A binder for this site had to cover a long, mostly hydrophobic surface with lysines and arginines scattered around it, burying the greasy side chains without leaving the charges stranded. The target was an antitoxin Xre/MbcA/ParS-like toxin-binding domain-containing protein from Marinobacter, and the binder was a helical, 71-residue miniprotein.

Target sequence: MYLPPEISKFNFKSKLGYVALRAFFRICKDWNTTVDEQCRLLKVGLIELERLRKLPPEPLDRDKLVRIRCFVLTYKAMVAEHGSVAKANREMRAPRRAQPFVGKTPLQLMLNGGIIGIASACKALAGEVPEIEPPVAKAS

Starting binder: MSEEEELKEELFKILEEYAGEIDFLQFLDLLIFMGEVLAAFRKGVSIEALVKSFRDYAKYLAKENEKKKKQ

Structure prediction before any mutation:
Amino acid sequence: MYLPPEISKFNFKSKLGYVALRAFFRICKDWNTTVDEQCRLLKVGLIELERLRKLPPEPLDRDKLVRIRCFVLTYKAMVAEHGSVAKANREMRAPRRAQPFVGKTPLQLMLNGGIIGIASACKALAGEVPEIEPPVAKAS
Amino acid sequence: MSEEEELKEELFKILEEYAGEIDFLQFLDLLIFMGEVLAAFRKGVSIEALVKSFRDYAKYLAKENEKKKKQ
């Protein structure tokens, strides 16, 4: 992954948002998703998706970061399971019998189930789900 | 600058140093590990140990990538 040299002048949240989006769009390309599917995966409209594709570094909201972390974990897990990137990417559209898929493909569950479907697929395939960082410390 | 912000700065600096030397799957590995390092910091692991671990892993990934590019 190439990162432009000027990225070093941005704060952490902006840099994280940038690399997360680059990872998301690369995963989407590898999964052969349509623009409409990408909108559904990130829960954004077409105009916002194209804005995010072209943006310089800026922070992403928590919902998008959680979604992208699930996609990253799923991508890695599929490659580990199938032994090659090409097969792993094809298997994203192959039906699976086990829970939570029950005849659906990994991509179908993610596209139709919102964040819950995305998290369910990620847990089933990767064995873990991203934790959502608490917005405020409750004990202090 | 807080210790957590110092850690974040160092981790991303390392990511930037190695991003051009690793492939996409390795880059995803490093991103996931960065999250794990931050979680470990919040559980009390020292910054010095975490930065070393992250850098060592990035170096390992770069060496593995060099093997794959082997003639």

Every structure and outcome here was computed, not measured. Each step changed the incumbent, meaning the best design up to that point, and was compared with it.

At the start, the binder's first helix lay against the target's N-terminal stretch, from M1 to V19. Its second helix reached across target A23 to I27 and V72 to V79. Both chains had an F12, so watch which is meant.

## Step 1: I32E

With the change I32E, predicted binding was about unchanged relative to the incumbent. On helix 2, the isoleucine had rested against target V72, L73 and K76. Glutamate kept V72, gave up the other two and formed a salt bridge with target R69. The new charge pair plausibly just paid for the lost packing. The starting design remained the incumbent.

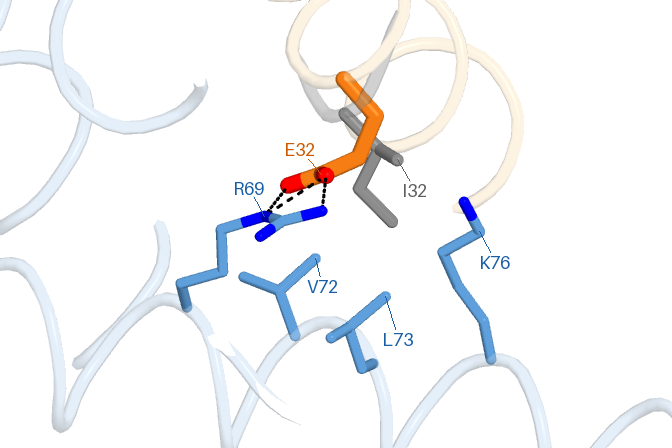
I32E with target R69, V72, L73 and K76, showing the old side chain in gray, the new one in orange and target residues in blue. Each close-up shows one of several predicted models, with close polar atoms joined by dashes; the discussion ignores those that don't recur across predictions.

## Step 2: K8Y, F12I, F24N

The sequence containing K8Y, F12I and F24N was predicted to bind much more loosely. No reliable complex emerged, so only the old contacts offered clues. Binder K8 had touched target F12, binder F12 had covered target F12, K15 and V19, and binder F24 had sat among target M1, A23, R26, I27 and Y75. Losing two well-packed rings, one to a small polar amide, was probably costly, but the blame could not be divided. The set was dropped.

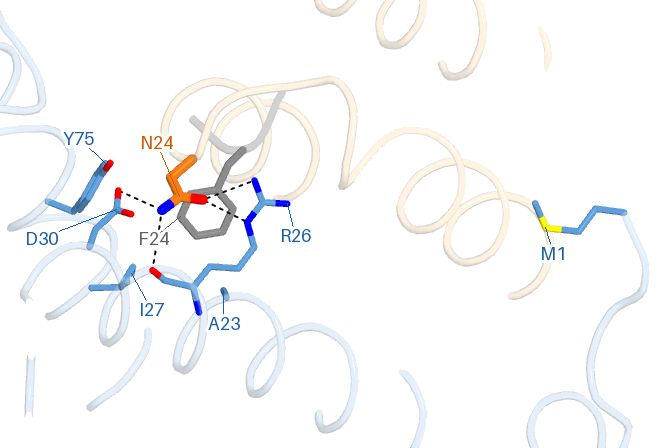
F24N with target M1, A23, R26, I27, D30 and Y75.

## Step 3: A19W, L31V, G35Q

My reading of the prediction was that A19W, L31V and G35Q together weakened binding. Tryptophan spread over target M1, Y2, L3 and V19, where alanine had packed only on L3, and still hydrogen-bonded to the M1 backbone. Glutamine reached target R69, while valine, like the leucine before it, only grazed target V19. Binder E16 lost contact with target S8, but the interface mostly gained contacts, which left the decline unexplained. None of these was kept.

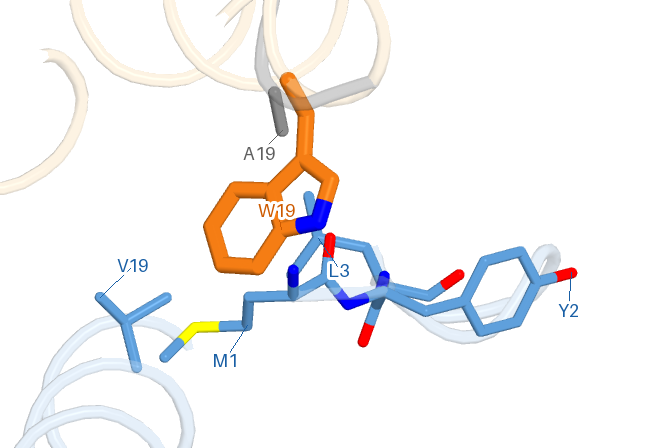
A19W with target M1, Y2, L3 and V19.

## Step 4: F24M, F27E, I32Y

Computed against the incumbent, F24M, F27E and I32Y came out strongly negative for binding. The model could not place this variant with confidence. Binder F27 had lain on target M1 and V19, an awkward spot for a carboxylate that would need to shed water. Removing the F24 ring or enlarging residue 32 could also have hurt. The incumbent stood.

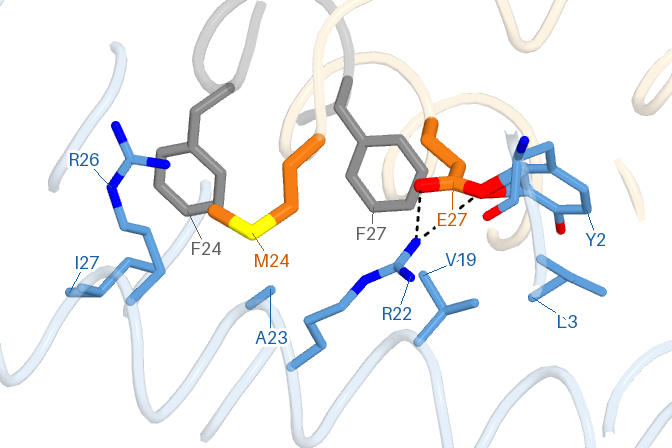
F24M and F27E with target Y2, L3, V19, R22, A23, R26 and I27.

## Step 5: K8Q

The change K8Q improved predicted binding relative to the incumbent. On helix 1, glutamine leaned on target F12 just as lysine had. Nearby, binder E9 gained a hydrogen bond to that residue's backbone, while binder E16 lost its salt bridge with target K15. Removing a positive charge near K15 may have helped, though the contacts did not establish that. K8Q was carried forward.

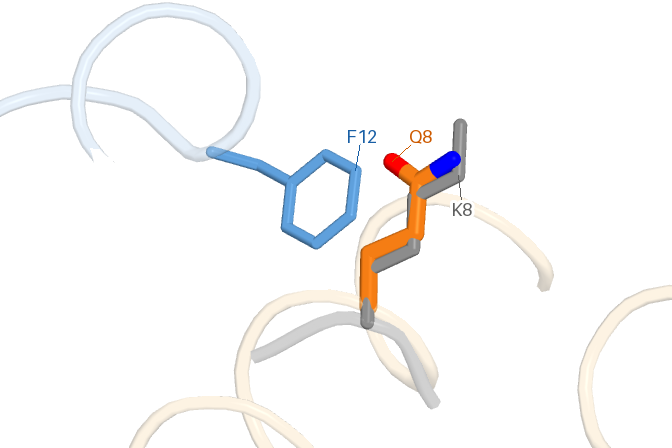
K8Q with target F12.

## Step 6: F27W

The sequence containing F27W bound far more loosely in the prediction. Phenylalanine had fitted against target M1, L3 and V19, and tryptophan traded L3 for A23. A few packing contacts appeared elsewhere, but binder E9 and E16 lost their hydrogen bonds to target F12 and S8. I inferred that the larger ring disturbed how helix 1 was seated. F27 stayed.

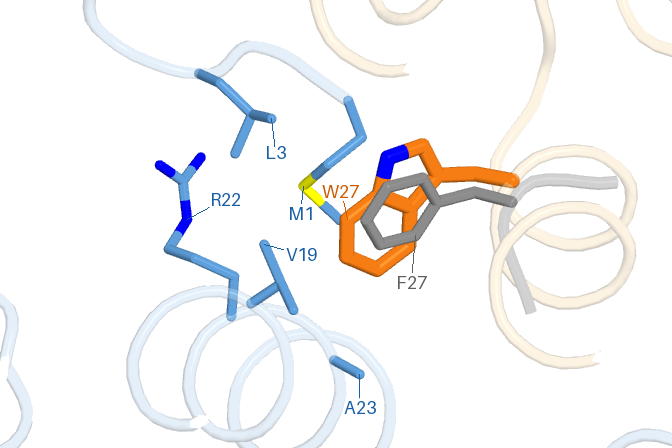
F27W with target M1, L3, V19, R22 and A23.

## Step 7: L38Y

Going by the model, my guess was that L38Y weakened binding. The leucine, farther along helix 2, had only brushed target F12, and tyrosine found no consistent partner. Binder E9 lost its hydrogen bond, and binder F27 lost contact with target L3. The bulkier ring may have shifted its neighbours while contributing nothing itself, and it was discarded.

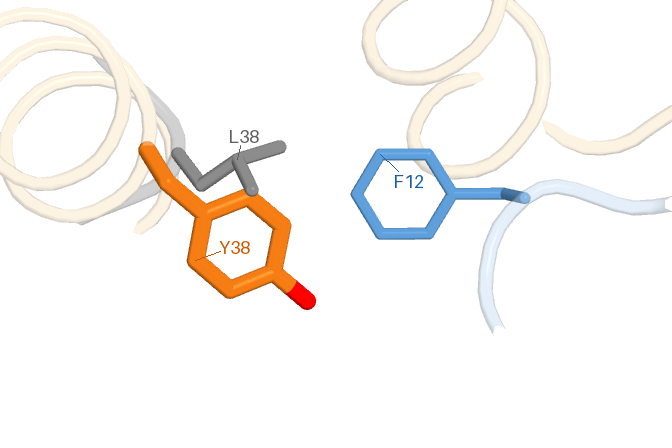
L38Y with target F12.

## Step 8: L28Y

Set against the incumbent, L28Y was computed to be strongly negative for binding. The variant had no trustworthy binding arrangement. Leucine had nestled against target V72, Y75 and K76, and since nothing else changed, the loss belonged to this position. That space seemed to need leucine's particular shape, with little room for a rigid ring and its hydroxyl. L28 stayed.

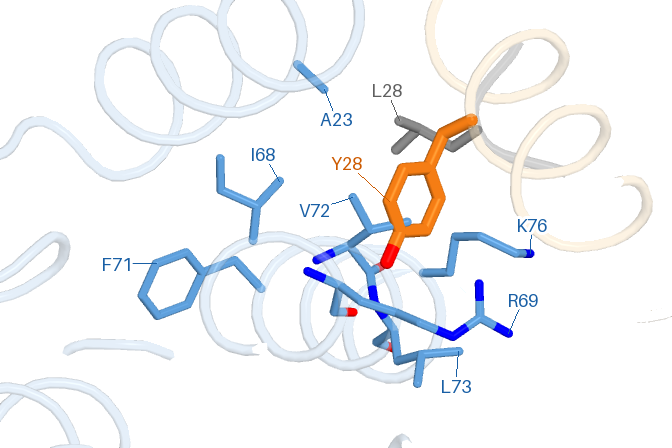
L28Y, laid onto the earlier design's pose, with target A23, I68, R69, F71, V72, L73 and K76.

## Step 9: G20Y, L25W, L28N

With G20Y, L25W and L28N, predicted binding weakened sharply relative to the incumbent. Again the model settled on no dependable complex. Binder G20 had made a backbone hydrogen bond with target M1, and binder L25 had packed against target Y75 and V79. Added bulk could have crowded either spot, while asparagine put a polar group in the greasy space L28 had filled. Any of them might have been responsible, and all were dropped.

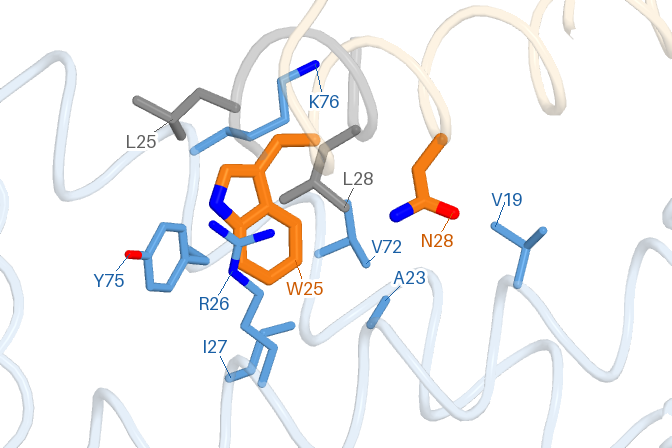
L25W and L28N with target V19, A23, R26, I27, V72, Y75 and K76.

## Step 10: I32V

The sequence containing I32V was predicted to bind more tightly. Valine touched only target L73, where isoleucine had also touched V72 and K76. However, binder L25 now reached target K76, binder L31 packed against target V19, and binder E16 regained its salt bridge with target K15. Hydrogen bonds from binder E9, E16 and G20 were lost.

Trimming one carbon may have let helix 2 settle closer, something the longer glutamate of step 1 would not have offered. I32V joined K8Q in the incumbent.

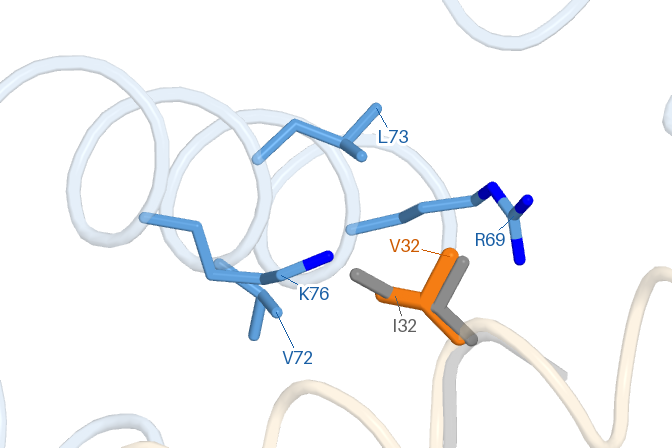
I32V with target R69, V72, L73 and K76.

## Step 11: F27W

On this background, I read the prediction for F27W as a large weakening of binding. Tryptophan again swapped target L3 for A23. Binder F12 and E16 picked up L3, but binder A19 lost it, and E16 lost target S8 and K15. Seeing this on two backgrounds suggested that the position had a real size limit. F27 was retained.

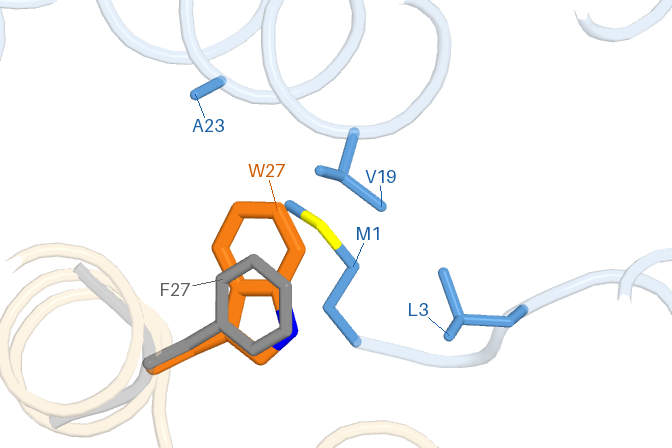
F27W with target M1, L3, V19 and A23.

## Step 12: F12W, E16N, G35Y

Computed against the incumbent, F12W, E16N and G35Y were roughly flat for binding. Tryptophan kept target K15 and V19, left target F12, reached L3 and I7, and hydrogen-bonded to S8. Asparagine gave up glutamate's salt bridge with target K15, while tyrosine lay against target R69 and P135. Gains and losses may have cancelled, and the incumbent was kept.

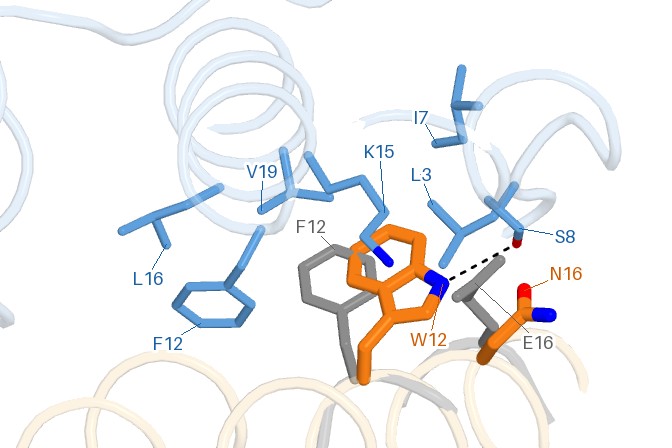
F12W and E16N with target L3, I7, S8, F12, K15, L16 and V19.

## Step 13: R42W

The change R42W left predicted binding about where it was. Near the end of helix 2, arginine had skimmed target P135 and K138, and tryptophan packed against V136 instead. That proline-rich tail was probably too mobile to reward an added contact. The change was not adopted.

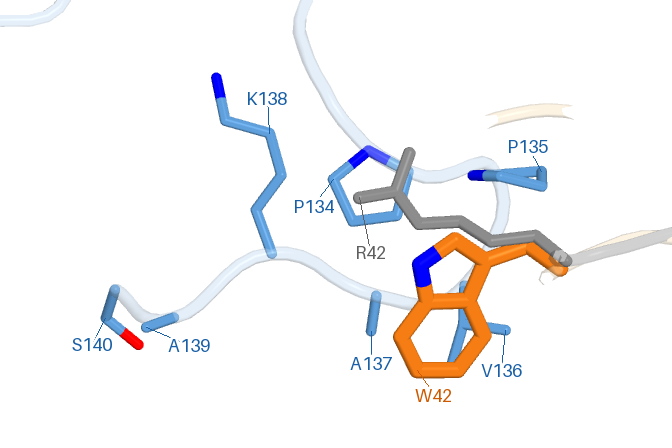
R42W with target residues P134 through S140.

## Step 14: L15F, A19S, D29S

The sequence containing L15F, A19S and D29S was modelled as binding more tightly. Binder L15 had made no lasting contact, whereas phenylalanine reached target L3 and V19. S19 kept alanine's contacts and added a hydrogen bond to the target's M1 backbone. S29 gave up aspartate's salt bridge with target K76. Elsewhere, binder E16 hydrogen-bonded to target S8 and binder L38 packed against target F12.

Better coverage of the target's N-terminus was a reasonable explanation, but no change was tested alone. All three were carried forward.

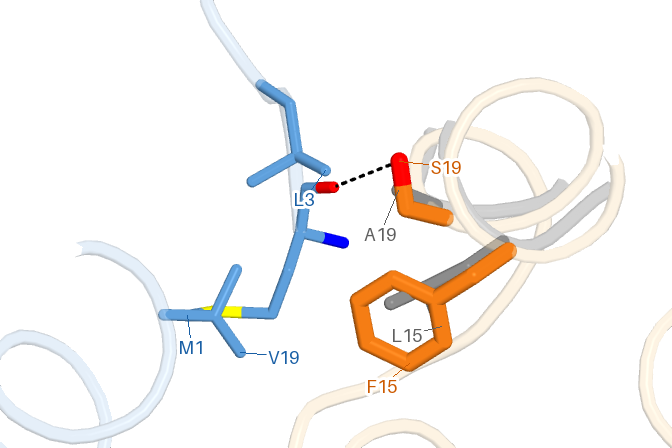
A19S and L15F with target M1, L3 and V19.

## Step 15: K43R

My guess from the computation was that K43R left binding essentially unchanged. Lysine had lacked a regular partner, and arginine formed a salt bridge with target E131. Exposed charge pairs often gain little because water already solvates both sides well, which may have applied here. K43 stayed.

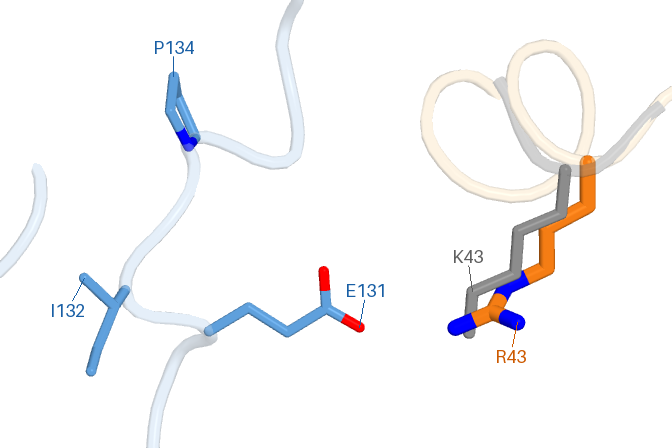
K43R with target E131, I132 and P134.

## Step 16: E36D

Compared with the incumbent, E36D was computed to be about flat for binding. Glutamate had sat near the like charge of target E128. The shorter aspartate paired with target R69 instead, while binder M34 lost contact with target F12. As in step 1, a salt bridge to R69 brought no net predicted gain, and E36 stayed.

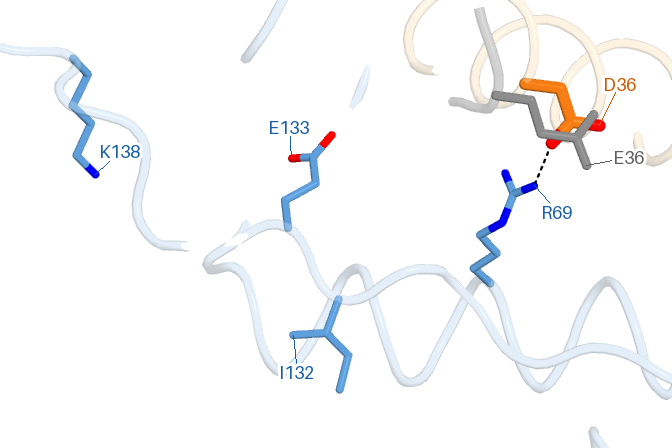
E36D with target R69, I132, E133 and K138.

## Step 17: F15K, L28V, A39M

With F15K, L28V and A39M, predicted binding was greatly weakened relative to the incumbent. No credible pose was found. Lysine replaced the ring covering target L3 and V19 with a charge, and valine probably fell short of target V72, Y75 and K76. Binder A39 had not been a steady contact. The first two were the likelier causes, but they could not be separated, and the set was dropped.

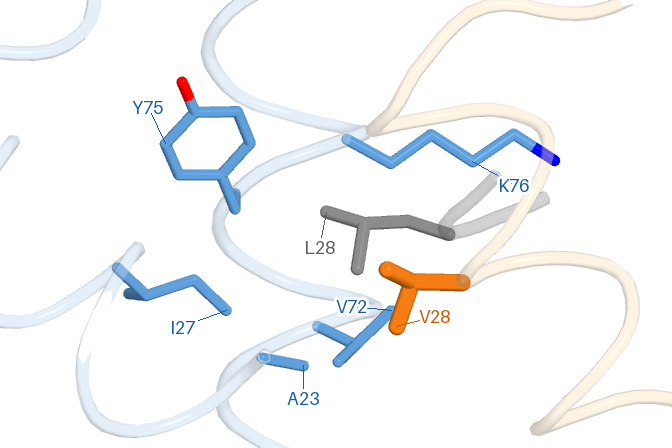
L28V with target A23, I27, V72, Y75 and K76.

## Step 18: S19V, F33A, I47L

The sequence containing S19V, F33A and I47L was predicted to bind about as tightly as the incumbent. Valine packed against target M1 and L3 but lost serine's hydrogen bonds to M1. Binder positions 33 and 47 made no sustained target contact before or after. The hydrogen bonds therefore looked replaceable, at least in this combination. The incumbent was unchanged.

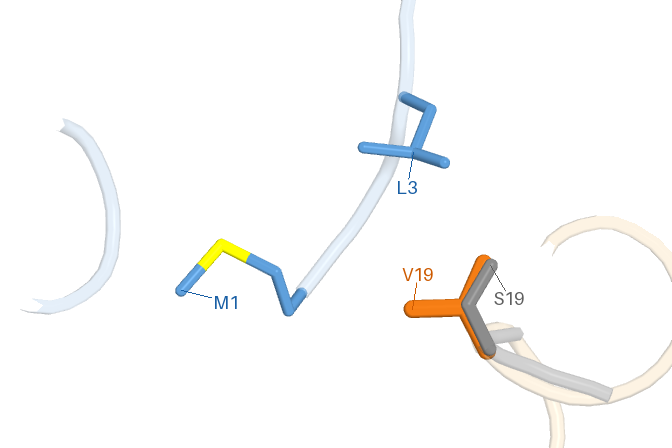
S19V with target M1 and L3.

## The resulting design

The best design came from step 14 and carried K8Q, L15F, A19S, D29S and I32V. It was predicted to bind far better than the start, with a confidently modelled interface.

Final binder: MSEEEELQEELFKIFEEYSGEIDFLQFLSLLVFMGEVLAAFRKGVSIEALVKSFRDYAKYLAKENEKKKKQ

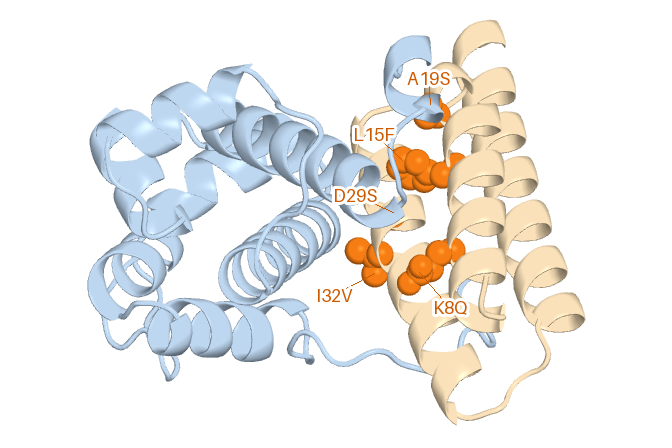
The whole final complex, with the target in pale blue, the binder in pale orange and side chains that differ from the start as orange spheres.

## What this target wanted

The predictions favored a closely fitted hydrophobic face on helix 2. Binder F27 covered target M1, L3 and V19, and binder L28 sat against target V72, Y75 and K76. These were the best-supported requirements, since a larger ring at either position was very costly by itself. Binder F24 and L25 completed that face, though they were only changed alongside other residues. At position 32, valine was favored over isoleucine.

On helix 1, the predictions favored neutral glutamine over lysine at position 8. The best design also had aromatic rings at 12 and 15, over target V19 and its neighbours, and a small residue at 19 beside target M1, although that evidence came from combined changes.

The things to avoid were extra bulk at binder positions 27, 28 and 38, and probably polar or charged groups at 15, 24, 27 and 28. New salt bridges at the rim and added packing on the target's tail brought no clear predicted benefit.